# Fitting a nanobody to the helices of a PRD domain-containing protein

How can a binder cover oily side chains when charged ones lie right beside them? The site on this target, a PRD domain-containing protein from Bacillaceae, poses that problem. Its mostly helical surface mixes phenylalanine, leucine and methionine with lysines and glutamates, and covering a charge without giving it a partner costs energy.

Target sequence: MKYENLLNQYKSLWQNRQLITDENTPEQVLKMTIQRELLDENAHPRVRKSLYEKFYQAIKRINESTLVAEDKEELISIHIFLMEQLRK

Starting nanobody: QVQLVESGGSLVQPGGSLRLSCAASGRTDSLKLMGWFRQAPGKEREFVAAIDSYDDSTNYADSAKGRFTLSRDNTKNTVYLQMNSLKPDDTAVYYCAASELFVPYSDPEKYDYWGQGTQVTVSS

A model of the two together, with the target as the first chain:
Amino acid sequence: MKYENLLNQYKSLWQNRQLITDENTPEQVLKMTIQRELLDENAHPRVRKSLYEKFYQAIKRINESTLVAEDKEELISIHIFLMEQLRK
Amino acid sequence: QVQLVESGGSLVQPGGSLRLSCAASGRTDSLKLMGWFRQAPGKEREFVAAIDSYDDSTNYADSAKGRFTLSRDNTKNTVYLQMNSLKPDDTAVYYCAASELFVPYSDPEKYDYWGQGTQVTVSS
């Protein structure tokens, strides 16, 4: 239930994104999609934006959205977790 | 680099219980998923269970749901697979696996690190 709601909120902000939905749970879909966005994996490698630019754009979009504060905090928490791991 | 070491495989009777352990060492703070796969002779390696490092979310194969429980020891970089109500069909080599990325947890080709395997035999 928690991740179904979070995934729906994420989708409302990232419309028209392809999701990995086959055998994956809402939790896995959300985490993998955020990871893919932060790594800019849909772009050609030679024109990919940096991890830091993608992170900035994501946090700004979430913070400026109409989501309730609890959902914003959780989405930002997931992004920070992934940023800390990926920037190493 | 990460090393995974499984332990706990044994011969047990049907209906019995067994607990497998997987200890991770090395740069374990980079891991996002740890899990278990199994392979019976002549069959493909199949997903059993996985746990993530963000909030300890667990995911189980249908064959494991209700009988197996995956947990983590936060202080030891160790995951445990508690297997209850064991059946002959559970006989396999059980492998611990780990990934530095969130990946489809049922896809063994996406996992970066593997242990050597531990044999579980369920026989009457």

All structures and binding outcomes here are computed, not measured. Numbering runs sequentially along each chain and follows no antibody scheme. Every swap is in the binder, and each variant is compared with the baseline, the best design up to that point.

## Ser57→His

How does the Ser57→His variant bind compared with the baseline?

It is predicted to bind more tightly. In CDR2, serine rests against the target's Glu27, while the larger histidine ring reaches Tyr3 too. Nearby, the binder's Asp55 gains a salt bridge to target Lys2 and no longer crowds the like-charged Glu27. These gains probably outweigh a lost contact between binder Phe102 and target Met32. His57 joins the baseline.

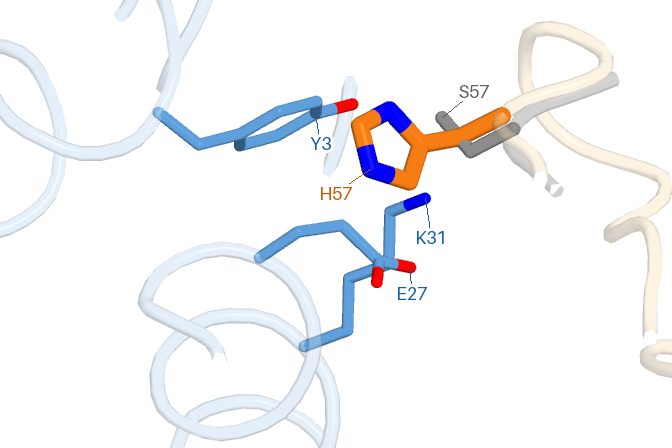
Ser57→His beside target Tyr3, Glu27 and Lys31, with the old side chain gray, the new one orange and target residues blue. Only one of the repeated predictions is pictured each time, with dashes for its possible hydrogen bonds; some don't hold up in repeat predictions, and the text doesn't count them.

## Ser53→Gly, Asn59→Asp and Val103→Pro

Is binding impaired by these swaps together?

Yes, severely in the prediction, which finds no reliable placement for the binder. In CDR2, Ser53 grazes the target's Phe81 and Asn59 hydrogen-bonds to Glu27, while the backbone of Val103 in CDR3 bonds to Gln28. Aspartate could repel Glu27, glycine could loosen its loop, and proline removes a backbone hydrogen-bond donor. The blame cannot be divided among them, and none is kept.

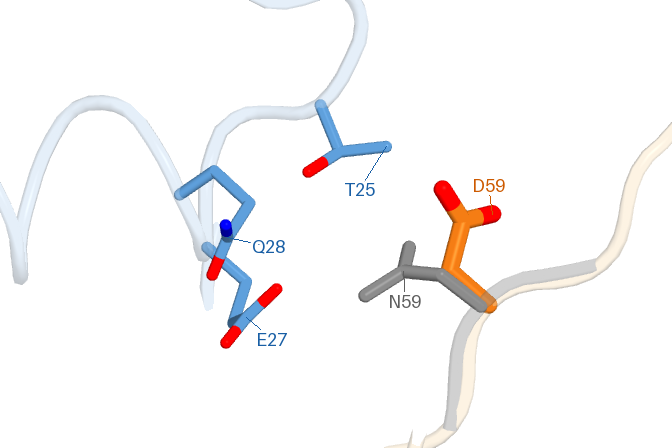
Asn59→Asp near target Thr25, Glu27 and Gln28, with the variant laid onto the earlier design's pose.

## Asp55→Met

What effect does Asp55→Met have on affinity?

Predicted affinity falls sharply, and no trustworthy complex emerges. This CDR2 aspartate forms salt bridges with the target's Lys2 and Lys31 and hydrogen-bonds to Tyr3. Methionine is uncharged and a poor hydrogen-bond partner, so it presumably leaves those groups unsatisfied. Asp55 stays.

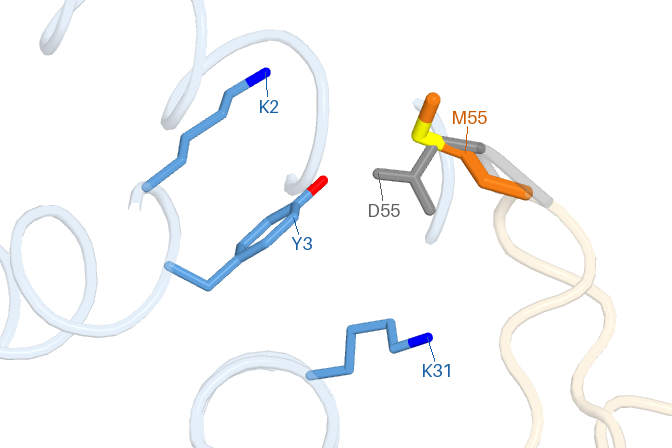
Asp55→Met with target Lys2, Tyr3 and Lys31.

## Ser99→Leu

Does Ser99→Leu tend to improve or spoil binding?

It is predicted to spoil it badly, leaving the binder's position uncertain. Ser99, in CDR3, has no lasting contact with the target, so the contacts do not explain this. A bulkier side chain may disturb the shape of the loop. Serine is retained.

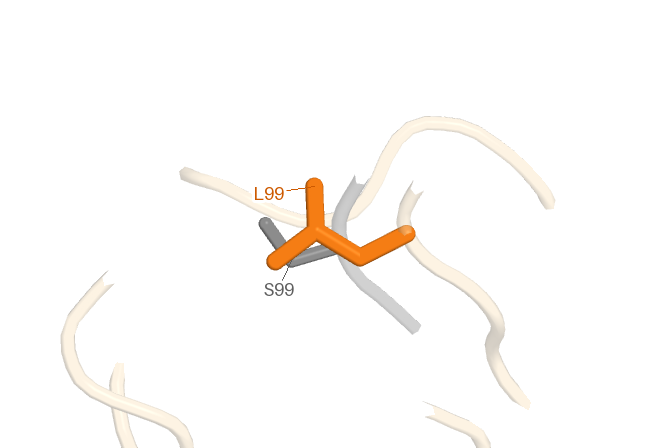
Ser99→Leu, with no target residue close enough to be drawn.

## Phe102→Glu

Can I order Phe102→Glu without worrying about losing binding?

No, a large drop is expected, with no dependable binding mode. This CDR3 phenylalanine lies against the target's Phe81, Leu82 and Lys31, while its backbone hydrogen-bonds to Gln35. Glutamate might seem a partner for the lysine, but it would put a charge on a largely oily patch and remove the ring that covers it. The baseline is unchanged.

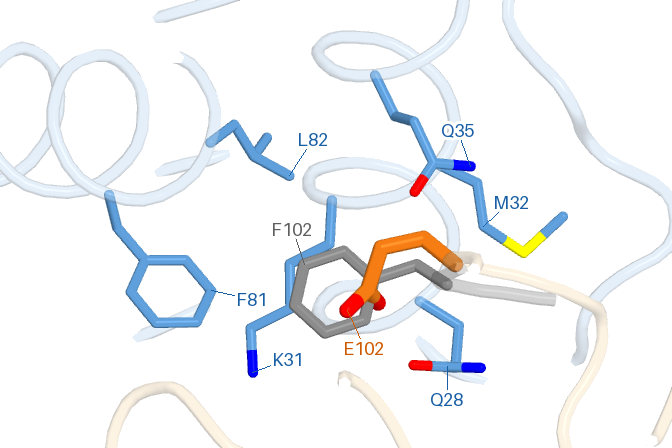
Phe102→Glu laid onto the earlier design's pose, among target Gln28, Lys31, Met32, Gln35, Phe81 and Leu82.

## Val103→Ile

How does the Val103→Ile variant bind relative to the baseline?

It is predicted to bind about as well. Both residues hydrogen-bond to the target's Gln28 through the CDR3 backbone, and isoleucine's extra carbon adds no contact. Valine stays.

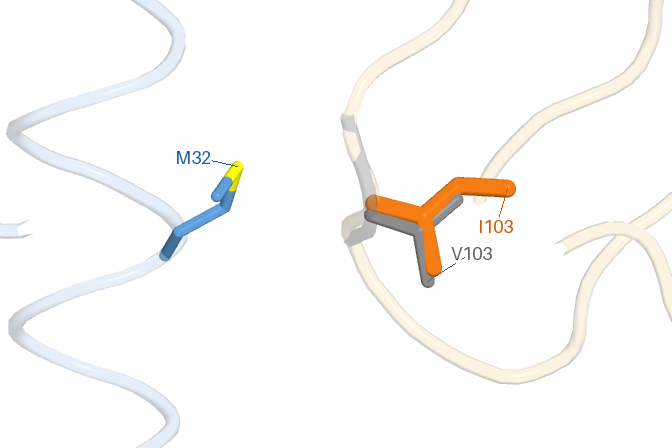
Val103→Ile beside target Met32.

## Ser30→Arg

Is binding impaired by Ser30→Arg?

Not at all; predicted binding is enhanced. Serine in CDR1 only brushes the target's Gln85, whereas arginine hydrogen-bonds to the backbone of Lys88, at the end of the chain shown. Its length probably lets it reach a partner that serine cannot, and bonding to the backbone need not bring it up against the lysine's positive tip. Arg30 is carried forward.

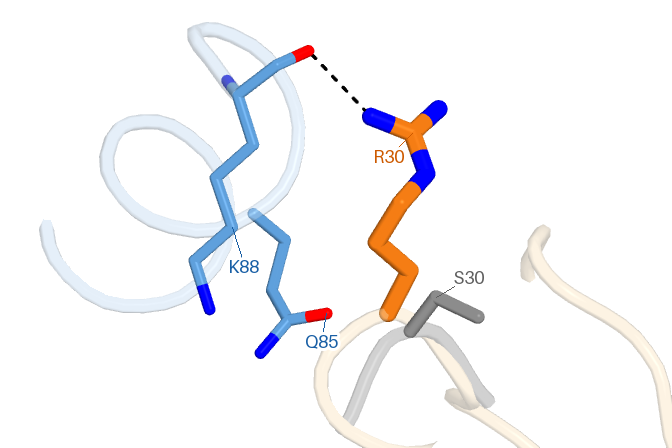
Ser30→Arg with target Gln85 and Lys88.

## Pro104→Asn

What does Pro104→Asn do to affinity?

Computed affinity decreases. The CDR3 proline sits against the target's Met32, while asparagine only skims Asn24, Gln28 and Met32. A nonpolar ring likely suits methionine better than an amide does, and it may also stiffen the loop. Pro104 remains.

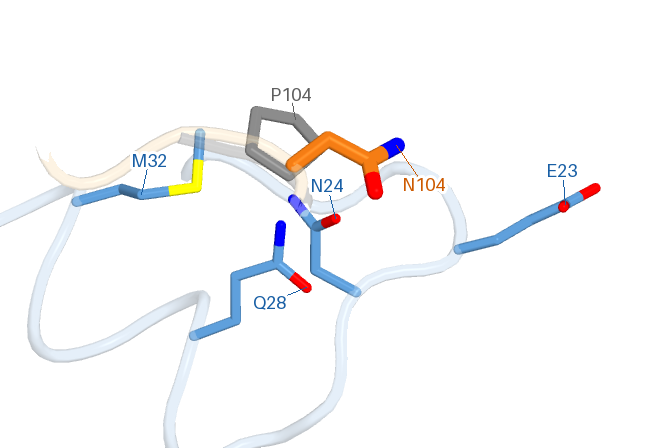
Pro104→Asn near target Glu23, Asn24, Gln28 and Met32.

## Met34→Leu, Asp52→Glu and Ser53→Ala

Does this combination tend to improve or spoil binding?

In the prediction, it tends to spoil it. Position 34 in CDR1 stays clear of the target with either residue. In CDR2, Glu52 keeps the salt bridge to target Lys31, avoids Glu27 and touches Gln28, while Ala53 settles against Phe81. Binder Phe102 also regains target Met32.

However, the binder's Asp55 loses its salt bridge to Lys2, His57 leaves Tyr3, and Asn59 loses its hydrogen bond to Glu27. The longer glutamate may be displacing CDR2, though no swap is isolated here. The variant is set aside.

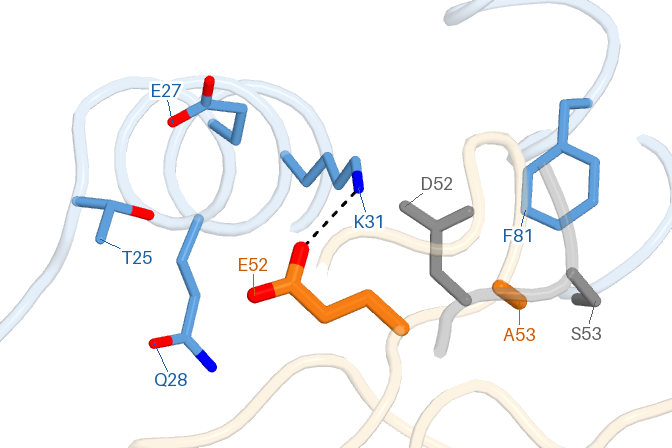
Asp52→Glu and Ser53→Ala with target Thr25, Glu27, Gln28, Lys31 and Phe81.

## Tyr54→Asp

Can I order Tyr54→Asp and count on keeping binding?

No, predicted binding drops steeply, and the binder finds no convincing fit. This CDR2 tyrosine hydrogen-bonds to the target's Glu74 and Ser77 and lies along Ile78 and Phe81, serving both polar and oily neighbors. Aspartate is probably too short to do the same, and its charge would be unwelcome near Glu74. Tyr54 is kept.

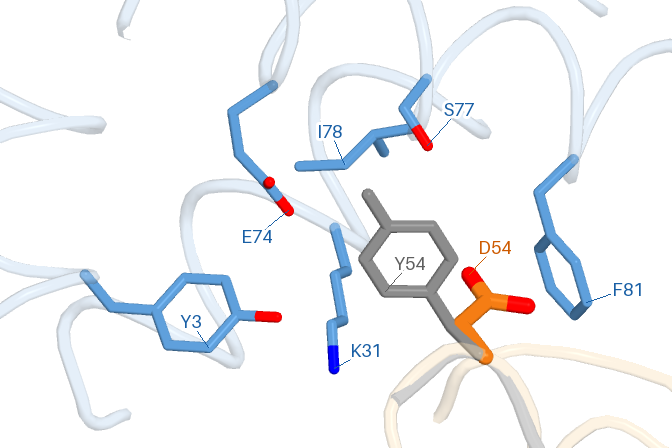
Tyr54→Asp laid onto the earlier design's pose, with target Tyr3, Lys31, Glu74, Ser77, Ile78 and Phe81.

## Asn59→Ser, Phe102→Tyr and Val103→Ser

How does a variant with these swaps bind compared with the baseline?

It is predicted to bind far more weakly, with no reliable arrangement on the target. Ser59 may be too short to keep asparagine's hydrogen bond to target Glu27. Tyr102 preserves the ring but could push a hydroxyl into the patch around target Phe81 and Leu82. Ser103 replaces a valine that now only grazes target Gln28 and Met32. Any of them could contribute, and none is adopted.

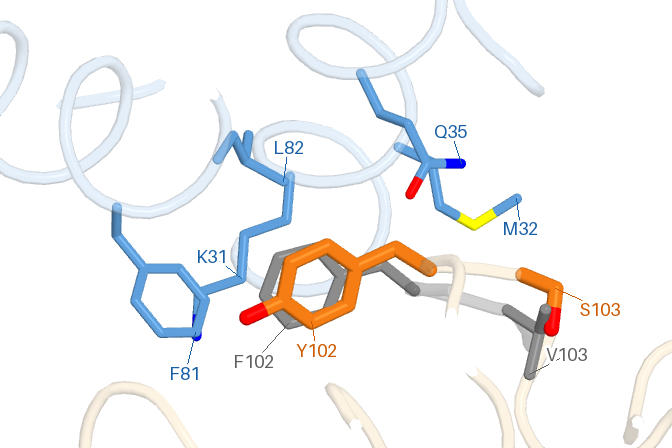
Phe102→Tyr and Val103→Ser with target Lys31, Met32, Gln35, Phe81 and Leu82.

## Asp55→Ser

Is binding impaired by Asp55→Ser?

Yes, heavily, according to a prediction that again yields no credible complex. Serine might still hydrogen-bond to the target's Tyr3, but it cannot form salt bridges with Lys2 and Lys31. Since a small polar residue fares as poorly as methionine, the negative charge is probably what matters. Aspartate is retained.

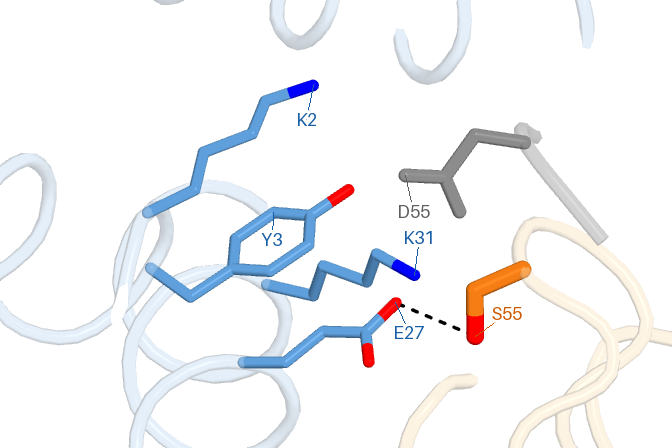
Asp55→Ser among target Lys2, Tyr3, Glu27 and Lys31.

## Leu31→His, Lys32→Val and Ser53→Ala

What effect do these swaps have on affinity?

Predicted affinity increases. In CDR1, Val32 lies against the target's Phe81 and Gln85, where lysine lay against Leu82 and Gln85. In CDR2, Ala53 turns serine's glancing touch on Phe81 into closer packing. His31 gives up leucine's faint contact with Gln85, and binder Asp29 loses its backbone hydrogen bond to that same target residue.

Small nonpolar groups gathering around Phe81 are a plausible reason for the gain. Still, no swap can take the credit alone, and Ala53 also appears in an earlier variant that is predicted to bind more weakly. All three enter the baseline.

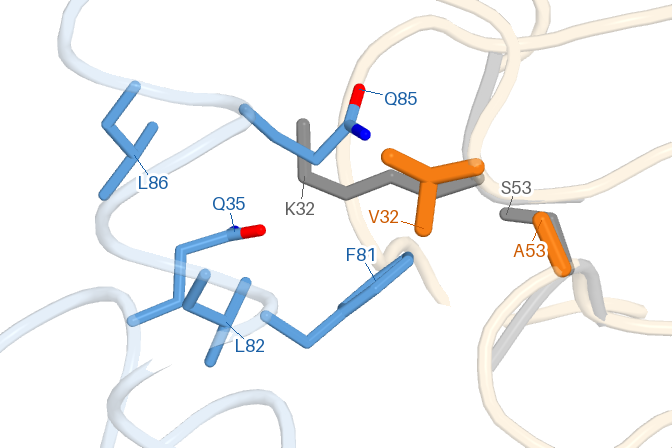
Lys32→Val and Ser53→Ala with target Gln35, Phe81, Leu82, Gln85 and Leu86.

## Asp52→Gln

Does Asp52→Gln tend to improve or spoil binding?

It is predicted to spoil it greatly. Aspartate forms a salt bridge with the target's Lys31 but sits close to the like-charged Glu27. Glutamine replaces that repulsion with a hydrogen bond, and the binder's Tyr54 and Asp55 gain packing against target Lys31 and Tyr3, respectively. Yet the salt bridge is gone, and it seems to be worth more than these gains. Extra length may hurt too, as it may with Glu52. Asp52 stays.

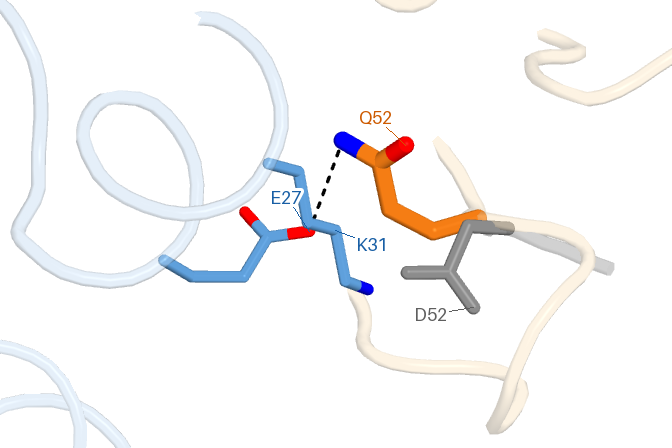
Asp52→Gln with target Glu27 and Lys31.

## Phe102→Asp

Can I order Phe102→Asp without risking binding?

No, a major loss is expected, and the binder cannot be placed with confidence. Like glutamate, aspartate would remove the ring from the target's Lys31, Phe81 and Leu82 and bring a charge to that patch. Phenylalanine is kept.

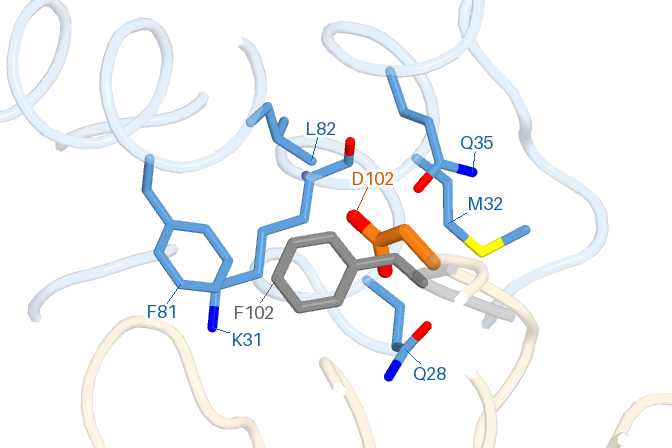
Phe102→Asp laid onto the earlier design's pose, near target Gln28, Lys31, Met32, Gln35, Phe81 and Leu82.

## Phe102→Asn

How does the Phe102→Asn variant bind compared with the baseline?

It is predicted to bind much more weakly, again without a dependable fit. Asparagine is neutral, so charge alone cannot account for the results at this position. What it shares with glutamate and aspartate is the lack of a broad nonpolar face to cover the target's Phe81 and Leu82. The baseline stands.

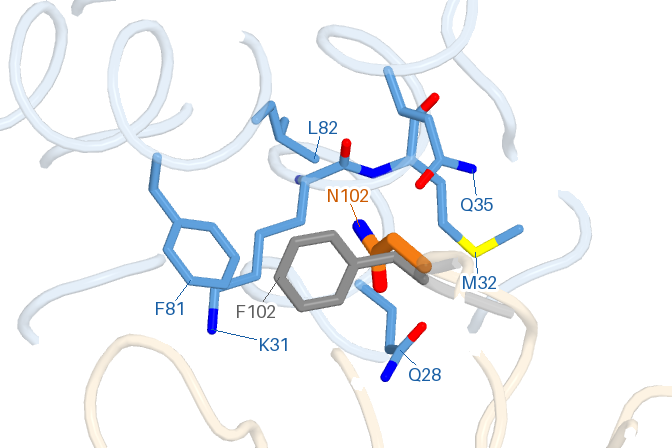
Phe102→Asn laid onto the earlier design's pose, with target Gln28, Lys31, Met32, Gln35, Phe81 and Leu82.

## Val103→Ile on the updated baseline

Is binding impaired by Val103→Ile in this setting?

No, predicted binding is preserved. Valine and isoleucine both just brush the target's Gln28 and Met32, so the added carbon seems to matter little. Valine remains.

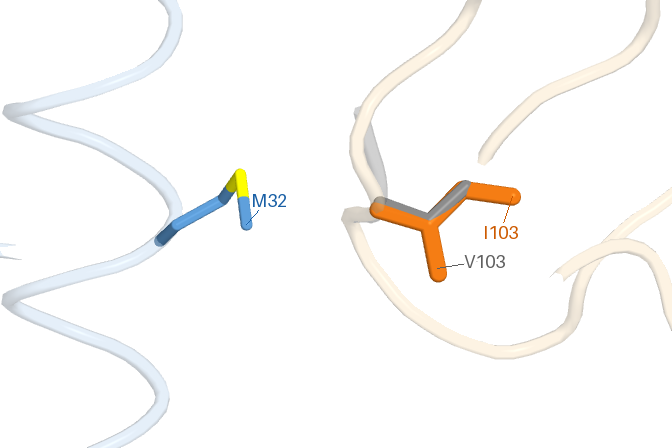
Val103→Ile next to target Met32.

## The resulting design

The best design overall carries Ser30→Arg, Leu31→His, Lys32→Val, Ser53→Ala and Ser57→His. It is predicted to bind far better than the starting nanobody, and its interface is modelled with confidence.

Final sequence: QVQLVESGGSLVQPGGSLRLSCAASGRTDRHVLMGWFRQAPGKEREFVAAIDAYDDHTNYADSAKGRFTLSRDNTKNTVYLQMNSLKPDDTAVYYCAASELFVPYSDPEKYDYWGQGTQVTVSS

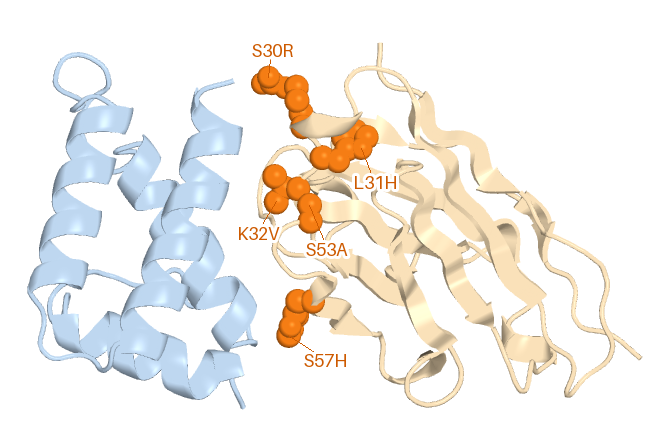
The final complex, with the target pale blue, the binder pale orange and side chains that differ from the start as orange spheres.

## What does this target want from a binder?

The predictions favor aromatic cover for the oily patch. The binder's Phe102 lies over target Phe81 and Leu82, and Tyr54 covers Ile78 and Phe81 while hydrogen-bonding to Glu74 and Ser77. Small nonpolar Val32 and Ala53 fit around them, although their separate contributions are unknown. Pro104 suits the target's Met32.

Beside that patch, the predictions favor aspartates at binder positions 52 and 55 to pair with target Lys31 and, for Asp55, Lys2. Both appear worth keeping even with target glutamates nearby. At the edges, longer reach helps: His57 spans target Tyr3 and Glu27, and Arg30 extends to Lys88. Asn59 supplies a hydrogen bond to Glu27, though it is never swapped alone.

The predictions argue against neutralizing either aspartate, trading the aromatic rings for short polar or acidic side chains, replacing Pro104 with asparagine, or putting leucine at position 99, even though that position lies off the interface. Position 103 accepts valine and isoleucine about equally.